# Substitutions in a nanobody against a Rhizobiaceae response regulator

The target is a response regulator from Rhizobiaceae.

Target sequence: MYSRTVLVVDDEPLIRMLLMEALEDEGFHVLEASNVLEAVVVFGTHDIDALVTDVDMPGPLNGFDLVDLVAKQGRRIAIVVTSGRHLGGDRVLPSSSKFLPKPYLISEVVEALAEVVPIETSLAS

Starting nanobody, numbered sequentially rather than by an antibody scheme: DVQLVESGGGLVQPGGSLRLSCAASGFIDHLQFEGWFRQAPGKEREFIGGINRRRGRKYYAVSVKGRFTISRDNSKNTLYLQMNSLRPEDTAVYYCAAMDLFIILPRDSLYYWGQGTLVTVSS

Modelled complex:
């Protein structure tokens, strides 16, 4: 059974903690960052299979900028973007991305990742 | 609706102890995370610690780890903050907060808040 690694990026510590717990319950290995710069460091030092990022975070870069950076890597990364803003005409996301406007259910994040980065049940049992 | 009421604040000497309470009432079955924040004058509101009601998992900010303890009495729907070895820098208004597990709201609506209780640590 492979452990899939998800990076959760959100500046709200309680949201990060709840997302980490929900994803760990589903068998993911979860890493965290509180802003884009921290997230870039984690991407540079770990193998990441999926990204869950909020858009509005403090600092010069936002979650859309992070998605753009990750998309340029050429490796298939599952992406879930959460936001208090409408997607509208602000950004074009990669075709493999899911956008979840607030309010959203924590289960929707889990389901979106399961569609793209499925946790294999024991196939060799 | 959800109501959170803090109590137990007051004046205490450095090195002393104080126990804060947060009684929750109303439609609270959907609240999953309960915790404490504080705000000193002129500073941003700071997360202190919390508890996941479903899992019982506890979290503490580094600034208070080892000195503060969170516990919950499920029969009274009351969250406690035991504060030991108090320092003048712990002086702040302490807020109880709660968050729905299932739905992540925009920042301005994310938490239910109590009104706050003042803790003053002064010699």
């Amino acid at each position: 059974m492979y452990s899939r690694t998800v990076l959760v990026v959100d500046d709200e510590p309680l949201i990060r903690m709840l997302l980490m717990e929900a994803l760990e319950d589903e068998g993911f290995h979860v890493l965290e960052a509180s802003n884009v710069l921290e997230a870039v460091v984690v991407f540079g030092t770990h193998d990441i299979d999926a990204l869950v990022t909020d858009v509005d975070m403090p600092g010069p870069l936002n979650g859309f900028d992070l998605v753009d950076l990750v998309a340029k890597q050429g490796r298939r990364i599952a992406i879930v973007v959460t936001s208090g803003r409408h997607l509208g005409g602000d950004r074009v996301l990669p075709s493999s991305s899911k956008f979840l406007p607030k309010p959203y259910l924590i289960s929707e994040v889990v389901e979106a990742l399961a569609e793209v980065v499925p946790i294999e049940t024991s196939l060799a049992s | 609706d959800v109501q959170l009421v803090e109590s137990g604040g007051g004046l205490v000497q450095p090195g002393g102890s104080l126990r804060l309470s947060c009684a929750a009432s109303g439609f609270i079955d959907h609240l999953q995370f309960e915790g404490w924040f504080r705000q000193a004058p002129g500073k941003e509101r700071e997360f202190i610690g919390g508890i996941n009601r479903r899992r019982g998992r506890k979290y503490y900010a580094v600034s208070v780890k080892g000195r503060f303890t969170i516990s919950r009495d499920n029969s009274k729907n009351t969250l406690y903050l035991q504060m030991n070895s108090l320092r003048p820098e712990d002086t702040a208004v302490y807020y109880c907060a709660a968050m729905d597990l299932f739905i992540i709201l925009p920042r301005d609506s994310l938490y239910y808040w109590g009104q706050g209780t003042l803790v003053t640590v002064s010699s």

All structures and binding changes here are a model's predictions for each variant, not measurements.

## Candidate 1

Q: The starting nanobody is the first template. What do I103V and R107M in its CDR3 do?

A: They cause a large predicted loss. In the template, Ile103 rests against target Pro103 and Leu105, while Arg107 forms salt bridges with target Asp11 and Glu12. Valine is shorter and methionine uncharged, so either could hurt, but the candidate cannot be placed reliably.

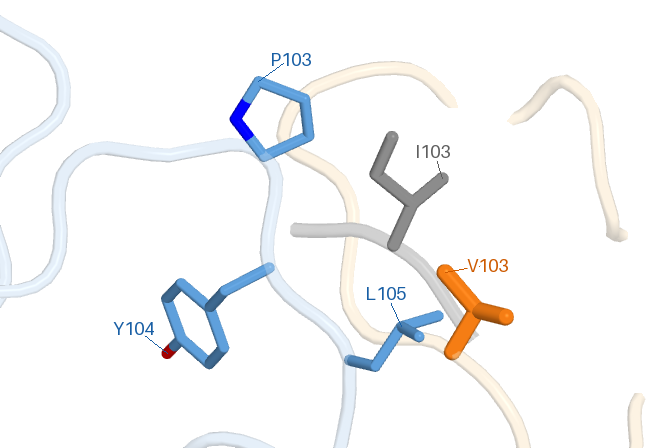
I103V near target Pro103, Tyr104 and Leu105, with the old side chain gray, the new one orange and target residues blue. Only one of the repeated predictions is pictured each time, with dashes for its possible hydrogen bonds; the text goes by what most predictions agree on, which may be fewer bonds.

## Candidate 2

Q: How does the template respond to L101W and R107N in CDR3?

A: Predicted binding is about the same. Binder Trp101 only grazes the target, as leucine did. Asn107 gives up both salt bridges but hydrogen-bonds to target Lys102, which may compensate, along with added packing by binder Phe33 and Ile104.

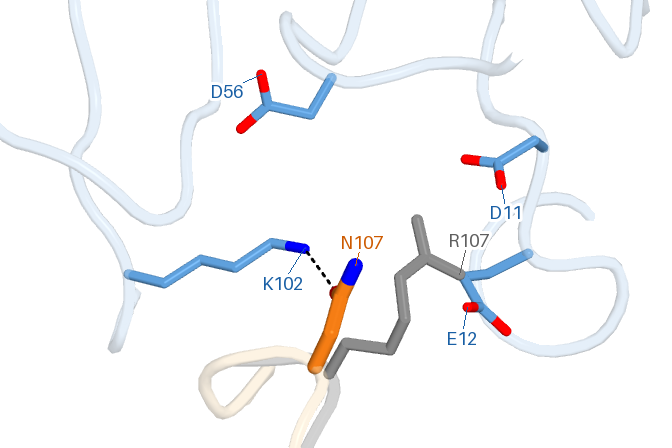
R107N with target Asp11, Glu12, Asp56 and Lys102.

## Candidate 3

Q: What follows from F102Q and I104M, also in CDR3?

A: Predicted binding is weaker. The template's Phe102 and Ile104 make backbone hydrogen bonds with target Ile106 and Tyr104, respectively, and Ile104 nestles among target Ile15, Tyr104 and Ile106. Flexible methionine may fit there less well, though the new contacts are uncertain and glutamine could contribute.

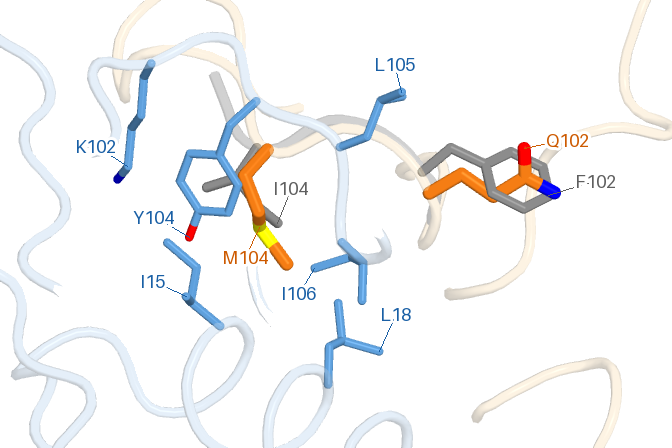
I104M and F102Q near target Ile15, Tyr104 and Ile106.

## Candidate 4

Q: What is the effect of I103M with L105I in the same loop?

A: The predicted loss is large. Binder Leu105 only brushes target Lys102 and Pro103, whereas Ile103 lies against target Pro103 and Leu105. That makes losing the branched Ile103 the likelier cause, although no dependable structure confirms it.

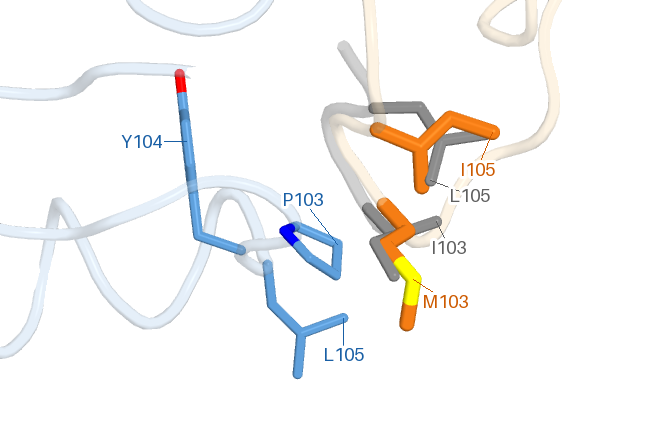
I103M and L105I beside target Pro103, Tyr104 and Leu105.

## Candidate 5

Q: How do the CDR3 substitutions R107K and L110S fare?

A: They weaken predicted binding. Lysine keeps the charge but may not span target Asp11 and Glu12 as arginine does. Small, polar serine probably gives up the packing of binder Leu110 against target Glu12 and Ile15. The model leaves the new arrangement unresolved.

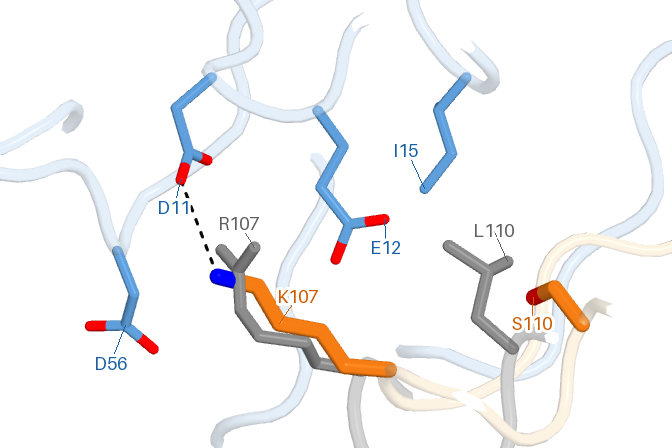
R107K and L110S with target Asp11, Glu12, Ile15 and Asp56.

## Candidate 6

Q: What happens with R55K in CDR2 and I104Y in CDR3?

A: Predicted binding is much weaker. Lysine could in principle keep binder Arg55's salt bridge to target Asp25, while tyrosine may be too bulky for the site beside target Ile15 and Tyr104. Without a trustworthy complex, this remains an inference.

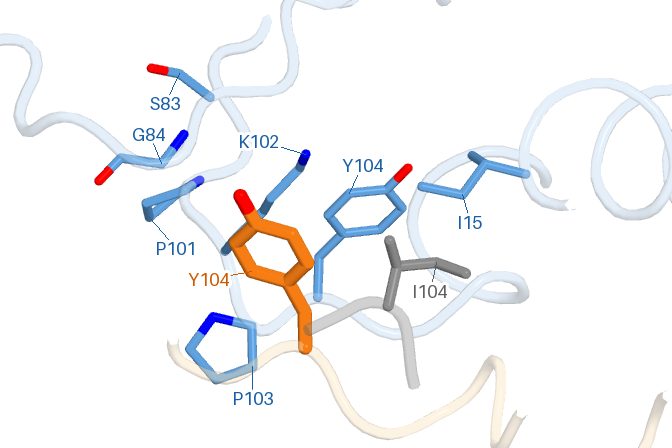
I104Y laid onto the template's pose, near target Ile15, Ser83, Gly84, Lys102 and Tyr104.

## Candidate 7

Q: And with R55Y and I104L at those positions?

A: The result is a large predicted loss. Tyrosine cannot form a salt bridge with target Asp25. Leucine matches isoleucine in size but branches farther from the backbone, so shape may matter at binder position 104. No reliable placement emerges to check this.

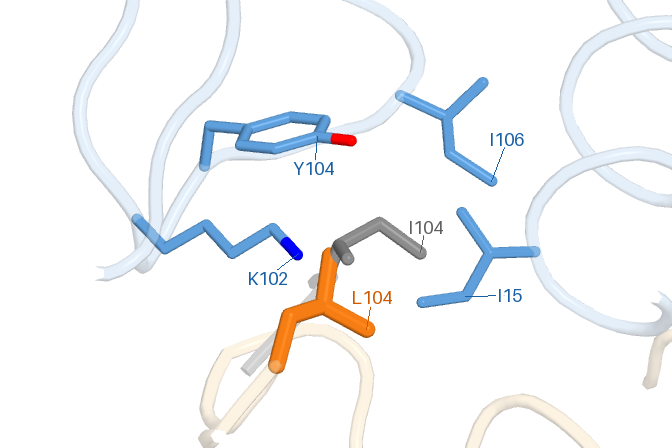
I104L among target Ile15, Lys102, Tyr104 and Ile106.

## Candidate 8

Q: What does pairing R55N with I104Y do?

A: It makes predicted binding far weaker. Asparagine removes the charge facing target Asp25, and the new contacts are again uncertain. Both candidates with tyrosine at binder position 104 do badly, which suggests crowding without isolating it.

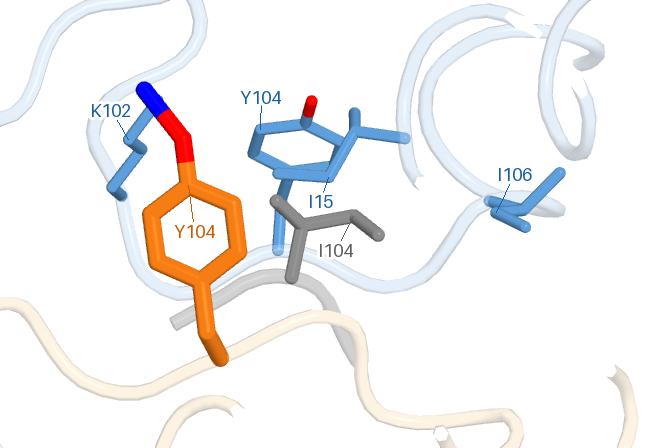
I104Y among target Ile15, Lys102, Tyr104 and Ile106.

## Candidate 9

Q: How does R55S with I104V compare with the template?

A: Predicted binding is essentially unchanged. Binder Ser55 trades the salt bridge for a hydrogen bond to target Glu21. Val104 keeps isoleucine's packing and its backbone bond to target Tyr104, and also meets target Lys102. Unlike methionine, leucine and tyrosine, valine shares isoleucine's beta branching, which may explain the tolerance.

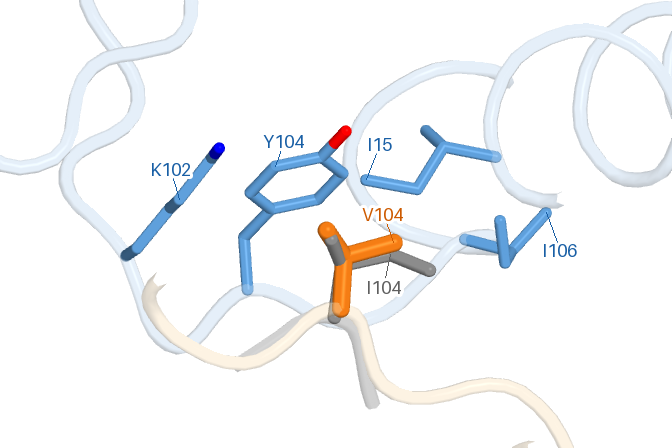
I104V among target Ile15, Lys102, Tyr104 and Ile106.

## Candidate 10

Q: What comes of R54D in CDR2 and L101K in CDR3?

A: They give a predicted gain, and this candidate becomes the template. Binder position 54 has no lasting target contact before or after, and Lys101 only skims target Leu18 and Ile106. Elsewhere, binder Asn52, Ile104 and Pro106 add packing, while Met99 loses touch with target Leu18. The substituted residues' own contacts do not explain the gain.

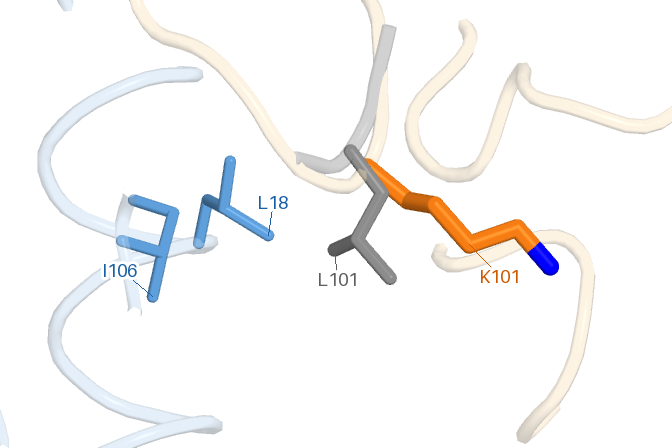
L101K near target Leu18 and Ile106.

## Candidate 11

Q: What do F33R in CDR1 and R57K in CDR2 do to this template?

A: Predicted binding stays about level. Like phenylalanine, Arg33 lies against target Leu14, Met17 and Leu18, and it adds a salt bridge to target Glu21 and a hydrogen bond to the Met17 backbone. Binder Lys57 loses arginine's salt bridges to target Glu21 and Glu24, so the effects may cancel. Neither substitution is kept.

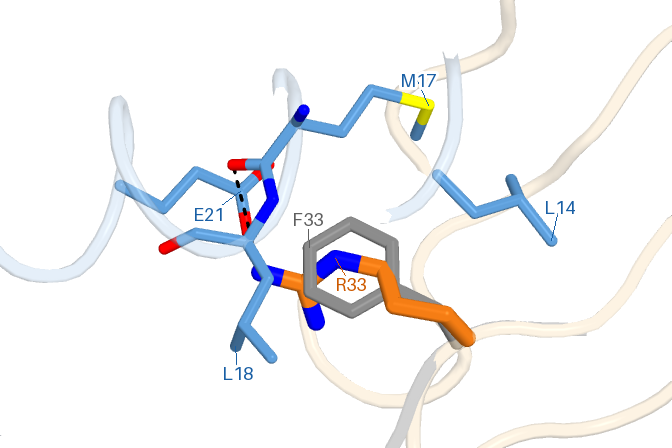
F33R against target Leu14, Met17, Leu18 and Glu21.

## Candidate 12

Q: What about F33A in CDR1 with Y59M in CDR2?

A: Predicted binding is stronger, and both join the template. Ala33 still touches target Leu14 and Leu18 but no longer reaches Met17 or Glu21. Binder Met59 loses tyrosine's hydrogen bond to target Glu21, keeps contact with Met17 and adds Pro13. Binder Asn52 and Arg57 now also meet target Met17, so removing two rings may let CDR2 settle against this helix.

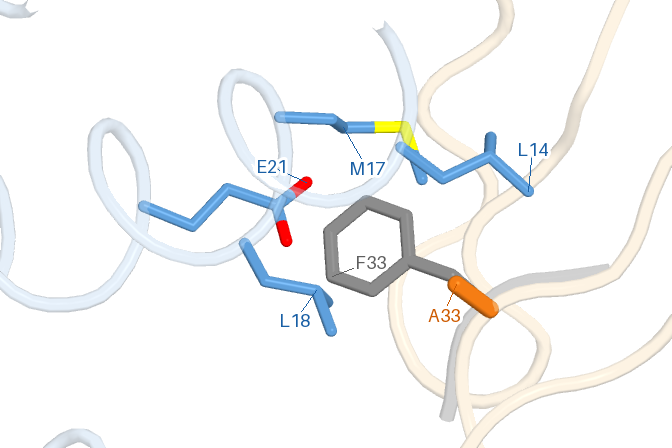
F33A against target Leu14, Met17, Leu18 and Glu21.

## Candidate 13

Q: What results from D54R, restoring a CDR2 arginine, with F102D in CDR3?

A: A predicted gain results, making this the template. Arg54 now forms salt bridges with target Glu21 and Asp25, which it lacked in the starting nanobody. Binder Asp102 keeps the backbone bond to target Ile106, which needs no aromatic ring. The new charge pairing plausibly helps, but neither substitution is tested alone.

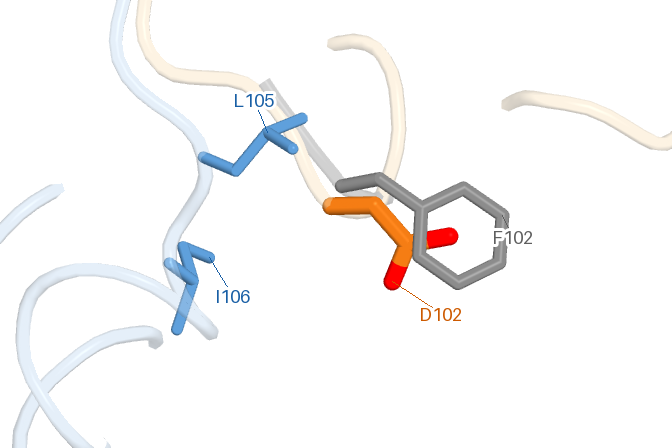
F102D beside target Leu105 and Ile106.

## Candidate 14

Q: How do D102T and R107K in CDR3 affect the template?

A: Predicted binding becomes much weaker. Thr102 preserves the backbone bond to target Ile106. Binder Lys107 keeps the salt bridge to target Asp11, but loses the one to Glu12 and a hydrogen bond to the target's Asp56 backbone. Its single amino group probably cannot replace arginine's broad guanidinium, though threonine may share the blame.

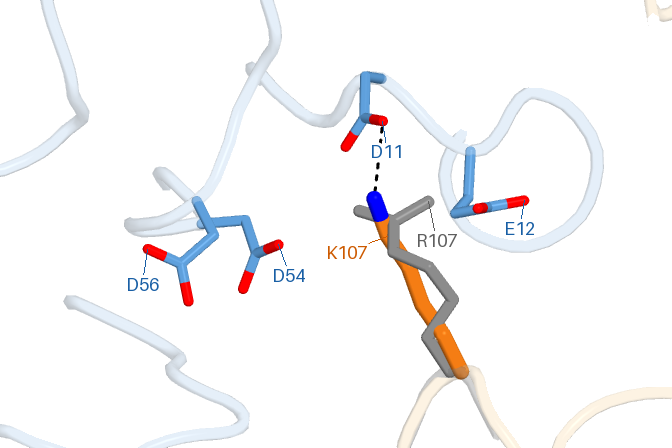
R107K with target Asp11, Glu12, Asp54 and Asp56.

## Candidate 15

Q: What is the outcome of M99T with I103M in CDR3?

A: It is a large predicted loss. The shorter, more polar Thr99 loses methionine's contact with target Leu14 and hardly reaches target Ile15 and Leu18. Binder Met103 retains isoleucine's partners, target Pro103 and Leu105. The contacts point to position 99, but I103M also accompanies the loss in candidate 4.

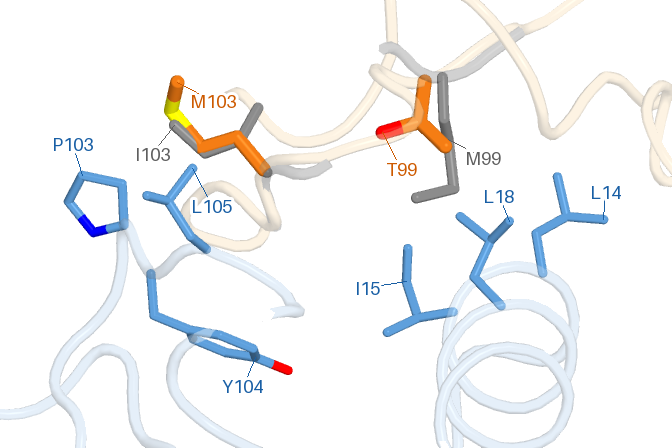
I103M and M99T with target Leu14, Ile15, Leu18, Pro103, Tyr104 and Leu105.

## The best design

Candidate 13 is the best overall, with far stronger predicted binding than the start. It carries F33A, Y59M, L101K and F102D, with position 54 back to arginine.

Final sequence: DVQLVESGGGLVQPGGSLRLSCAASGFIDHLQAEGWFRQAPGKEREFIGGINRRRGRKMYAVSVKGRFTISRDNSKNTLYLQMNSLRPEDTAVYYCAAMDKDIILPRDSLYYWGQGTLVTVSS

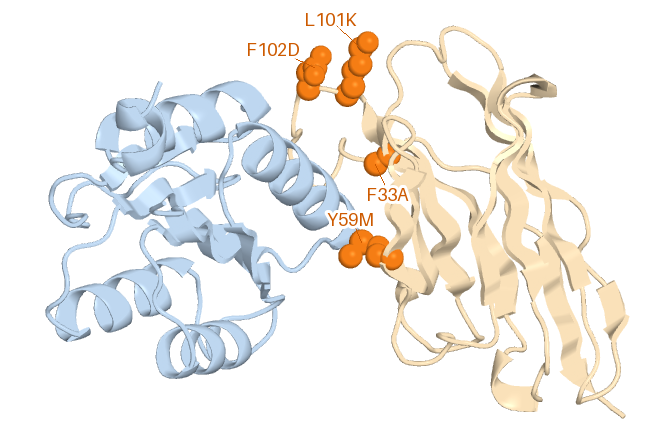
The final complex, with the target pale blue, the binder pale orange and side chains that differ from the start as orange spheres.

## What this target wants

Because substitutions come in pairs, preferences at single positions are inferences.

In CDR3, the predictions favor hydrophobic Met99, Ile103 and Leu110, with isoleucine or valine at 104. Binder positions 102 and 104 bond through their backbones to target Ile106 and Tyr104. Arg107 suits the target's acidic Asp11 and Glu12, although asparagine is tolerated in one pairing.

Along the target helix, the predictions favor small Ala33 together with flexible Met59 against the nonpolar Pro13, Leu14, Met17 and Leu18. Binder arginines at 54, 55 and 57 complement target Glu21, Glu24 and Asp25.

The changes to avoid are those seen only in predicted losses, chiefly valine or methionine at 103; methionine, leucine or tyrosine at 104; lysine or methionine at 107; and small polar residues at 99 or 110.